The target is the ECF RNA polymerase sigma factor SigM from Bacillaceae.

Target sequence: MNSIEEIFRLYSNDIYRYILSMEKDKYAAEDILQDTFYKAYISMDAYRPGNVKGWLFTIARNCYIDYFRKKRNVILTSDFLQETDISHINIEDVIVTNAILDDVIKIINKLPTKQKKAIILKDFKSLTYEEGAFIMNVKVSTFKTLVHRARKHIKQNYKE

Starting minibinder sequence: PSEEDIRKLAFVKRTLEEEADKMPTLKELEEAIRKFRETKDPEEKARYQEIDNRYFRLFRLMLRVVRSIKSPELYEEALKAVFAFFLR

Co-folded model of the target and the binder:
Amino acid sequence: MNSIEEIFRLYSNDIYRYILSMEKDKYAAEDILQDTFYKAYISMDAYRPGNVKGWLFTIARNCYIDYFRKKRNVILTSDFLQETDISHINIEDVIVTNAILDDVIKIINKLPTKQKKAIILKDFKSLTYEEGAFIMNVKVSTFKTLVHRARKHIKQNYKE
Amino acid sequence: PSEEDIRKLAFVKRTLEEEADKMPTLKELEEAIRKFRETKDPEEKARYQEIDNRYFRLFRLMLRVVRSIKSPELYEEALKAVFAFFLR
Repeated sequence: MNSIEEIFRLYSNDIYRYILSMEKDKYAAEDILQDTFYKAYISMDAYRPGNVKGWLFTIARNCYIDYFRKKRNVILTSDFLQETDISHINIEDVIVTNAILDDVIKIINKLPTKQKKAIILKDFKSLTYEEGAFIMNVKVSTFKTLVHRARKHIKQNYKE
Repeated sequence: PSEEDIRKLAFVKRTLEEEADKMPTLKELEEAIRKFRETKDPEEKARYQEIDNRYFRLFRLMLRVVRSIKSPELYEEALKAVFAFFLR
């Protein structure tokens, strides 16, 4: 009996290439791949396929279809999500100098608790948004908002 | 191995160590969910759904990070740690 680890080692690259044939965004392809293997993981004890590779390809195809349906809905509403140019201010440029860093640390210590945790994880621990969101047990969108608010507050208070 | 790969391995190990104390095994979670279906307690449903969602998010995150590791030695070490956790 193959464990999910053995199955992942044997087939993950083949499944990834298959997903990439349908989805050109490699970050989305990674999501679909991980969804595929999670569904395989939770199903292994209850179902033992005779053709493991074919079974995985079926799961991957279904995960892609679900992703594509969700992507299509997001594309239809993308006009509401047009990005404003709020990211042009790079807090890392403010943090680089030692003297400025000390002042920034004082401002960070006065931030609301969630904003303080978020900025430390993202900008001082160099975590991705996904990693920080997981640690704080919030949605990625919430984590991004917390980081944005923290950066804005620092910029406003440091210039004074 | 790059500094980025070293950071990724450290993140995987630290995250799994911290989550090991907080979450039941998958077998324990599945048994609890089965019992919920029999009792239909709404408070218990919400608790198990939250844990199940975190398990799903952890699995996805860990494998995404591991797959981004370029050093074969660090990749292998991280992958072993991930599956040791999920197959416990």

All structures and binding effects here come from computation, not from experiment.

The binder's Arg60 forms salt bridges with target Asp31 and Asp35 and rests against Gln34. What does Arg60Lys do?

Result: The mutant is predicted to bind more tightly and becomes the parent sequence, the basis for further replacements and comparisons. The binder repositions, but lysine keeps the same partners, so the contacts do not explain the gain.

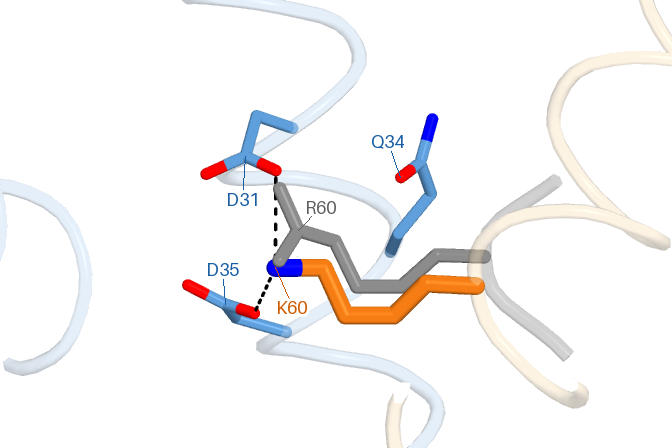
Arg60Lys beside target Asp31, Gln34 and Asp35, with the old side chain gray, the new one orange and target residues blue. The close-ups each come from a single predicted structure, whose polar contacts are dashed; the description keeps to bonds found in a majority of the models.

Binder Lys80 only grazes target Glu5 and Arg9. How does Lys80Trp fare?

Result: It ranks far lower, and no reliable complex is predicted. A bulky ring may fit poorly beside these charged residues.

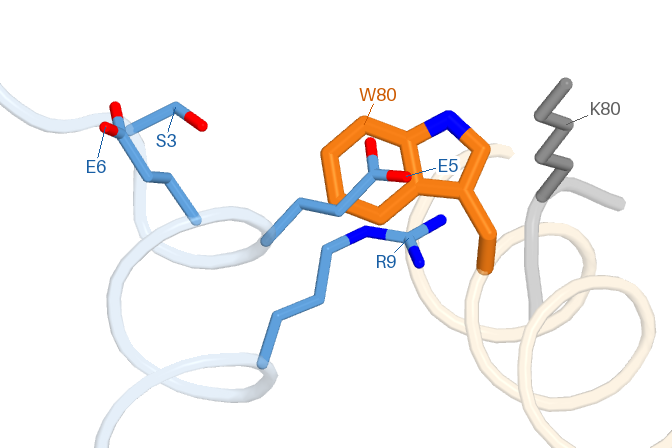
Lys80Trp overlaid on the parent pose, near target Ser3, Glu5, Glu6 and Arg9.

Phe83, in the binder's fourth helix, nestles against target Ile4, Glu5 and Phe8. What follows from Phe83Met?

Result: The replacement is predicted to diminish binding sharply, leaving the binder's placement uncertain. Methionine is hydrophobic too, but its flexible chain probably cannot stand in for a broad, rigid ring.

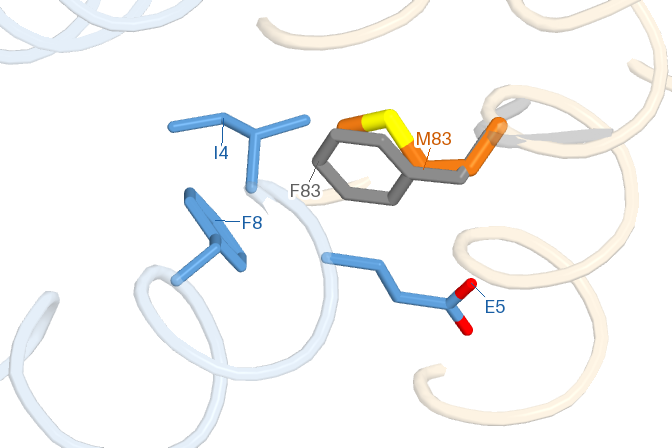
Phe83Met overlaid on the parent pose, with target Ile4, Glu5 and Phe8.

Phe59, in the binder's third helix, meets target Phe37, Tyr38 and Tyr41. What is the effect of Phe59Ile?

Result: This mutant is expected to be a much weaker binder and has no dependable docked model. The shorter, branched isoleucine probably fails to fill the space among the three target rings.

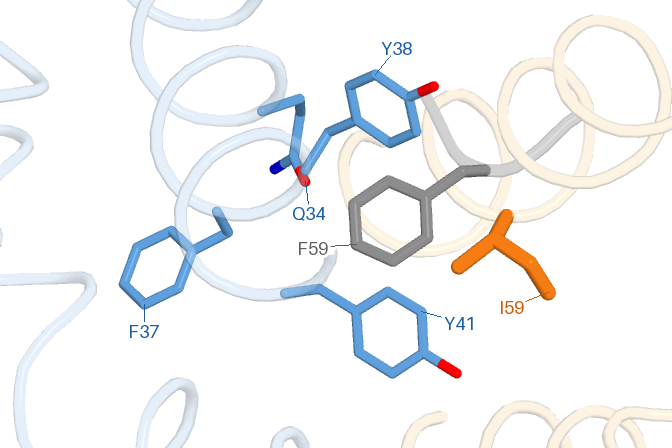
Phe59Ile with target Gln34, Phe37, Tyr38 and Tyr41.

Binder Arg64 hydrogen-bonds to the backbone of target Tyr27 and contacts Gln34 and Ile135. How does Arg64Asn compare?

Result: It is predicted to bind more weakly. The binder moves, and asparagine merely brushes target Gln34, apparently too short to reach arginine's other partners.

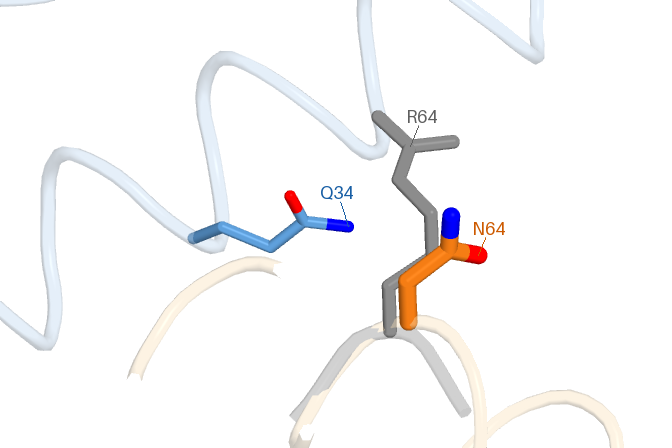
Arg64Asn near target Gln34, with the parent superimposed on the new pose.

Binder Val65 leans on target Phe134. What happens with Val65Ala?

Result: The replacement is predicted to be tolerated, but is not kept. Alanine has no lasting target contact, while binder Asp52 gains a hydrogen bond to target Tyr38 and binder Arg64 settles against target Tyr27. Either these compensate or the valine contact matters little.

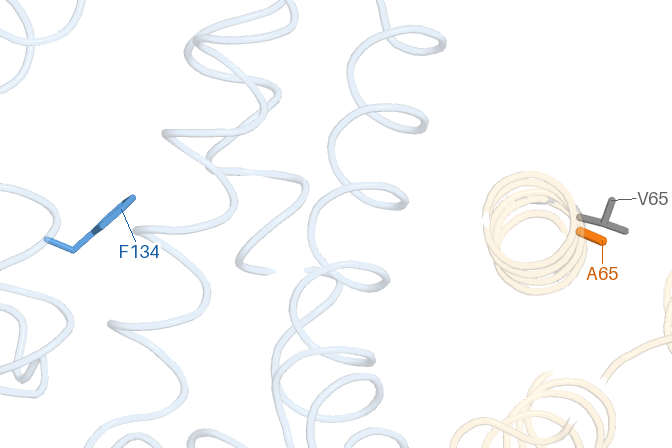
Val65Ala with target Phe134.

Leu26, in the binder's second helix, touches target Tyr41 and Ile42. Where does Leu26Phe rank?

Result: It ranks far below the parent sequence. The binder sits differently, yet phenylalanine touches the same residues, so the contacts leave the drop unexplained.

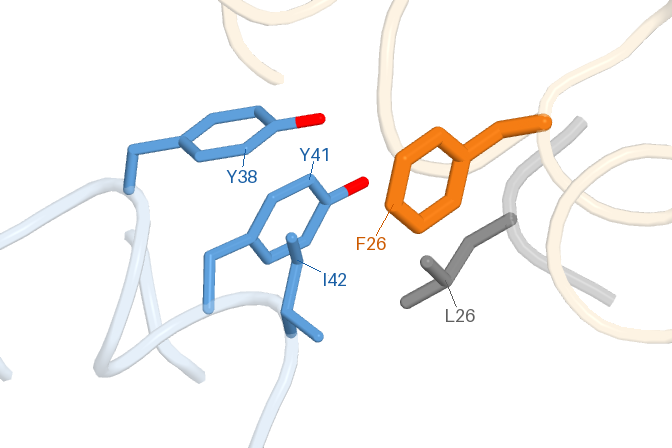
Leu26Phe near target Tyr38, Tyr41 and Ile42, with the parent superimposed on the new pose.

Glu4, in the binder's first helix, has no consistent target partner. What does Glu4Asn do?

Result: Predicted binding is essentially unchanged, and the parent sequence stays. Although the binder's placement changes, asparagine also finds no partner, suggesting that this position contributes little.

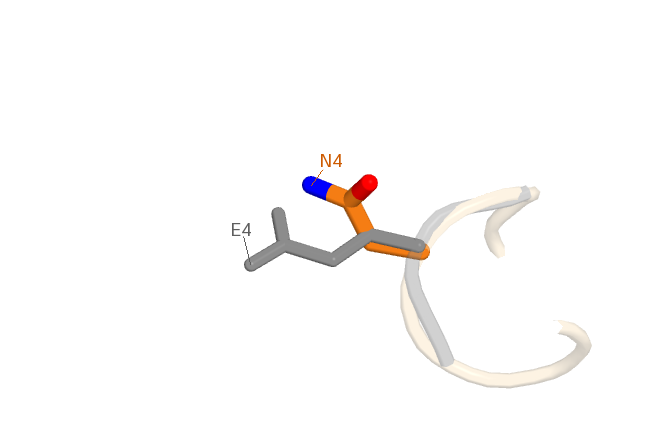
Glu4Asn, with the parent superimposed on the new pose and no target residue close enough to draw.

Binder Phe56 lies against target Tyr38. How does Phe56Asp fare?

Result: It is predicted to be severely damaging, and no trustworthy complex emerges. Aspartate removes the ring and probably brings negative charge too near target Asp35.

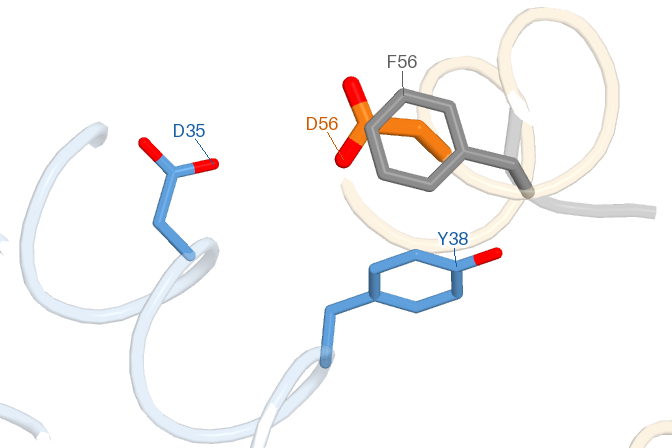
Phe56Asp with target Asp35 and Tyr38.

Binder Tyr55 touches target Tyr41 and hydrogen-bonds to it. What follows from Tyr55Ser?

Result: The replacement is predicted to boost binding and joins the parent sequence. Serine contacts and hydrogen-bonds to target Tyr38 instead. Binder Asp52 also gains hydrogen bonds to that tyrosine, and binder Ile33 reaches target Ile42. The smaller side chain may let the helices settle closer together.

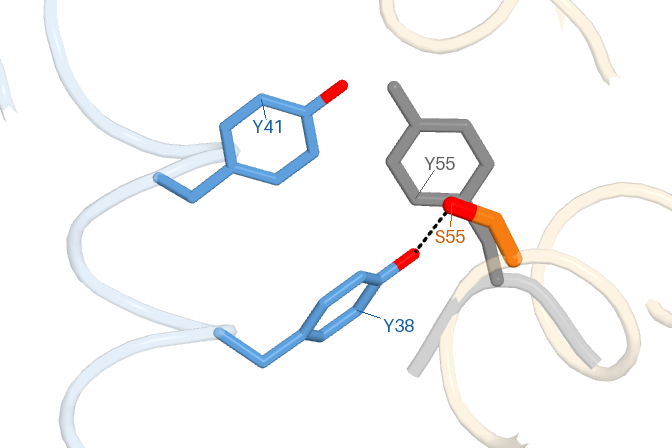
Tyr55Ser near target Tyr38 and Tyr41, with the previous parent superimposed on the new pose.

Binder Leu26 now contacts target Tyr41 alone. Where does Leu26Tyr rank?

Result: It ranks about level with the parent sequence, which keeps leucine. In an altered pose, tyrosine touches target Tyr41 and Asp45 and hydrogen-bonds to the Tyr41 backbone, while binder Asp52 loses its packing against target Tyr38. The new bond may offset a cost of the ring, though phenylalanine was tried in a different parent sequence.

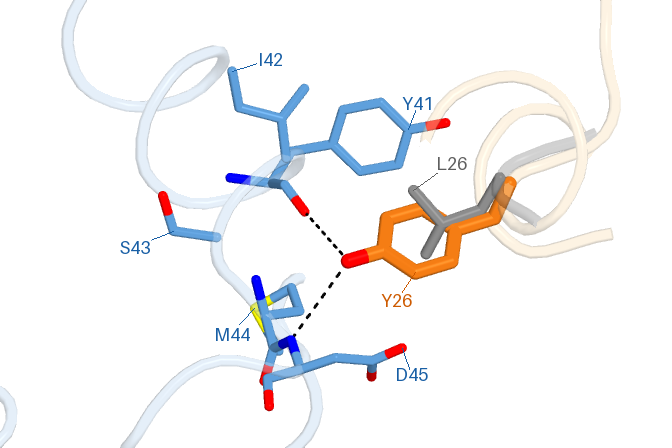
Leu26Tyr near target Tyr41 through Asp45, with the parent superimposed on the new pose.

Binder Phe56 now rests against target Asp35 and Tyr38. What is the effect of Phe56Lys?

Result: The mutant is expected to be a stronger binder, and Lys56 is carried forward. Lysine retains only the contact with target Tyr38. No salt bridge appears, but positive charge may suit the acidic surface nearby, which would also fit the outcome with aspartate.

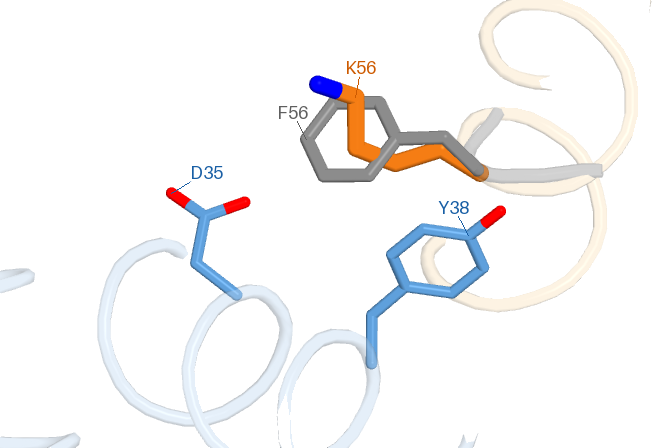
Phe56Lys with target Asp35 and Tyr38.

Binder Phe59 still sits among target Phe37, Tyr38 and Tyr41. What happens with Phe59Val?

Result: It is predicted to bind far more weakly, with no convincing bound arrangement. Like isoleucine, valine probably lacks the reach and flat face that this aromatic cluster calls for.

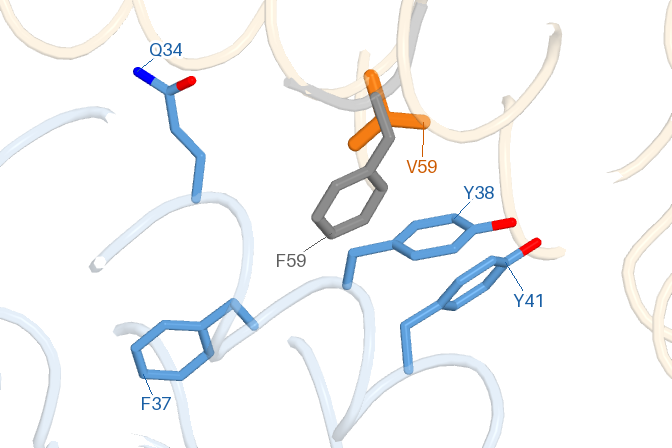
Phe59Val overlaid on the parent pose, with target Gln34, Phe37, Tyr38 and Tyr41.

Binder Lys60 makes salt bridges to target Asp31 and Asp35 and touches Gln34. How does Lys60His compare?

Result: It ranks lower. Histidine contacts target Gln34 and Asp35 and hydrogen-bonds to the latter's backbone, but the salt bridges vanish. Binder Arg67 gains a hydrogen bond to target Asn13, and binder Arg64 leaves target Gln34. Histidine is mostly uncharged at neutral pH, so lost charge pairing is the likely cause.

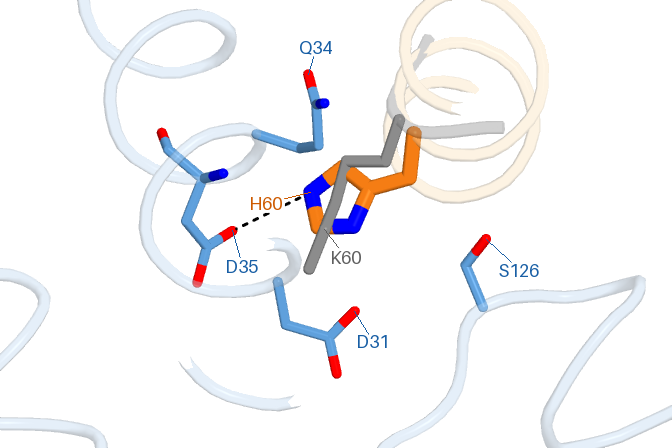
Lys60His near target Asp31, Gln34, Asp35 and Ser126, with the parent superimposed on the new pose.

Binder Arg67 lies along target Phe8, Glu30 and Leu33, forming a salt bridge with that glutamate. What does Arg67Trp do?

Result: It is predicted to be tolerated without a clear gain, so arginine stays. Tryptophan loses the salt bridge but keeps those neighbors and adds target Ser12, Asn13 and Tyr16. Binder Arg64 gains salt bridges to target Glu30 and Asp31, and the gains and loss may cancel.

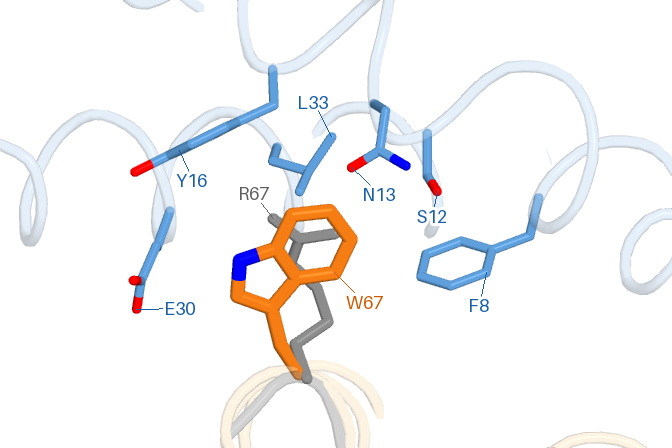
Arg67Trp near target Phe8, Ser12, Asn13, Tyr16, Glu30 and Leu33, with the parent superimposed on the new pose.

The binder's own Glu30 sits near target Asp45, which is also negative. How does Glu30Asn fare?

Result: Predicted binding hardly changes, and the replacement is not adopted. Asparagine skims target Ile42 and Asp45, while binder Ile33 parts from Ile42. That loss may offset any relief from repulsion.

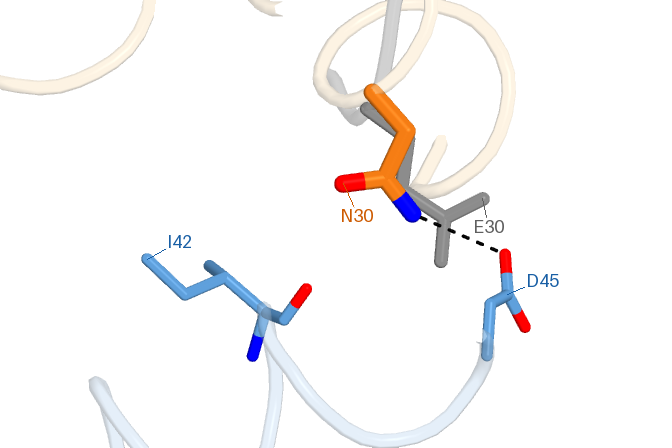
Glu30Asn near target Ile42 and Asp45, with the parent superimposed on the new pose.

Binder Phe83 still contacts target Ile4, Glu5 and Phe8. What follows from Phe83Asn?

Result: The replacement is predicted to be highly damaging. The binder is displaced, and asparagine touches target Glu5 and hydrogen-bonds to Tyr41, abandoning Ile4 and Phe8. Binder Ser55 loses its hydrogen bond to target Tyr38, and binder Arg64 loses its links to target Tyr27 and Gln34. Together with the methionine mutant, this suggests that the ring anchors the binder.

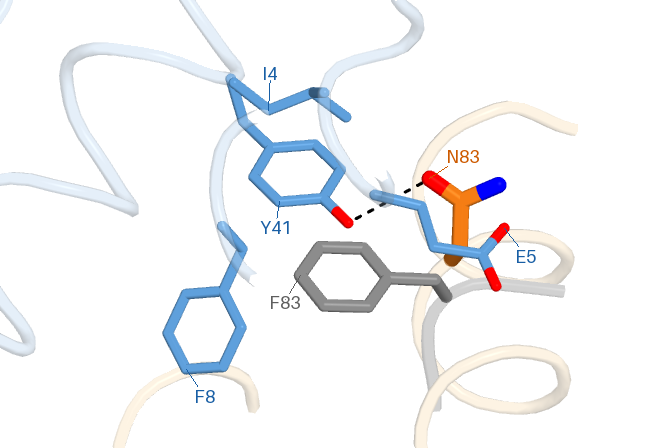
Phe83Asn with target Ile4, Glu5, Phe8 and Tyr41.

The best design combines Tyr55Ser, Phe56Lys and Arg60Lys, and is predicted to bind far more tightly than the starting one, with a confidently modelled interface.

Final sequence: PSEEDIRKLAFVKRTLEEEADKMPTLKELEEAIRKFRETKDPEEKARYQEIDNRSKRLFKLMLRVVRSIKSPELYEEALKAVFAFFLR

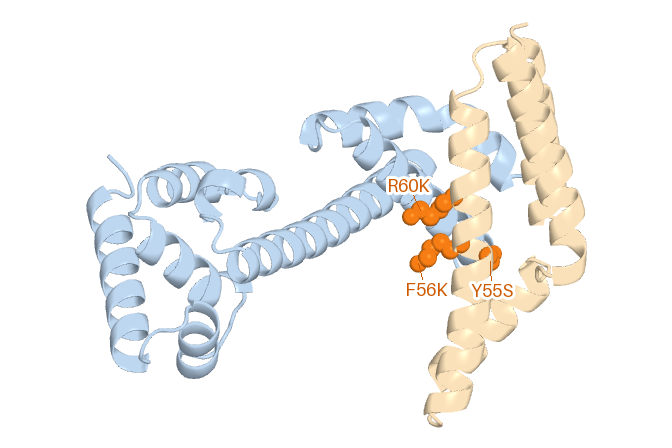
The final complex, with the target pale blue, the binder pale orange and the side chains of Ser55, Lys56 and Lys60 as orange spheres.

The predictions favor a binder with two aromatic anchors: Phe59 against target Phe37, Tyr38 and Tyr41, and Phe83 against target Ile4 and Phe8. They favor lysine at binder positions 56 and 60, near the acidic stretch holding target Asp31 and Asp35. They also prefer a small polar residue at position 55 beside target Tyr38, and arginine's long reach at position 64. Position 67 accepts arginine or tryptophan, and position 26 leucine or tyrosine, while the replacements tried at 4, 30 and 65 make little difference.

The choices predicted to weaken binding are nonaromatic side chains at either anchor, aspartate at 56, histidine at 60, asparagine at 64, phenylalanine at 26 and tryptophan at 80.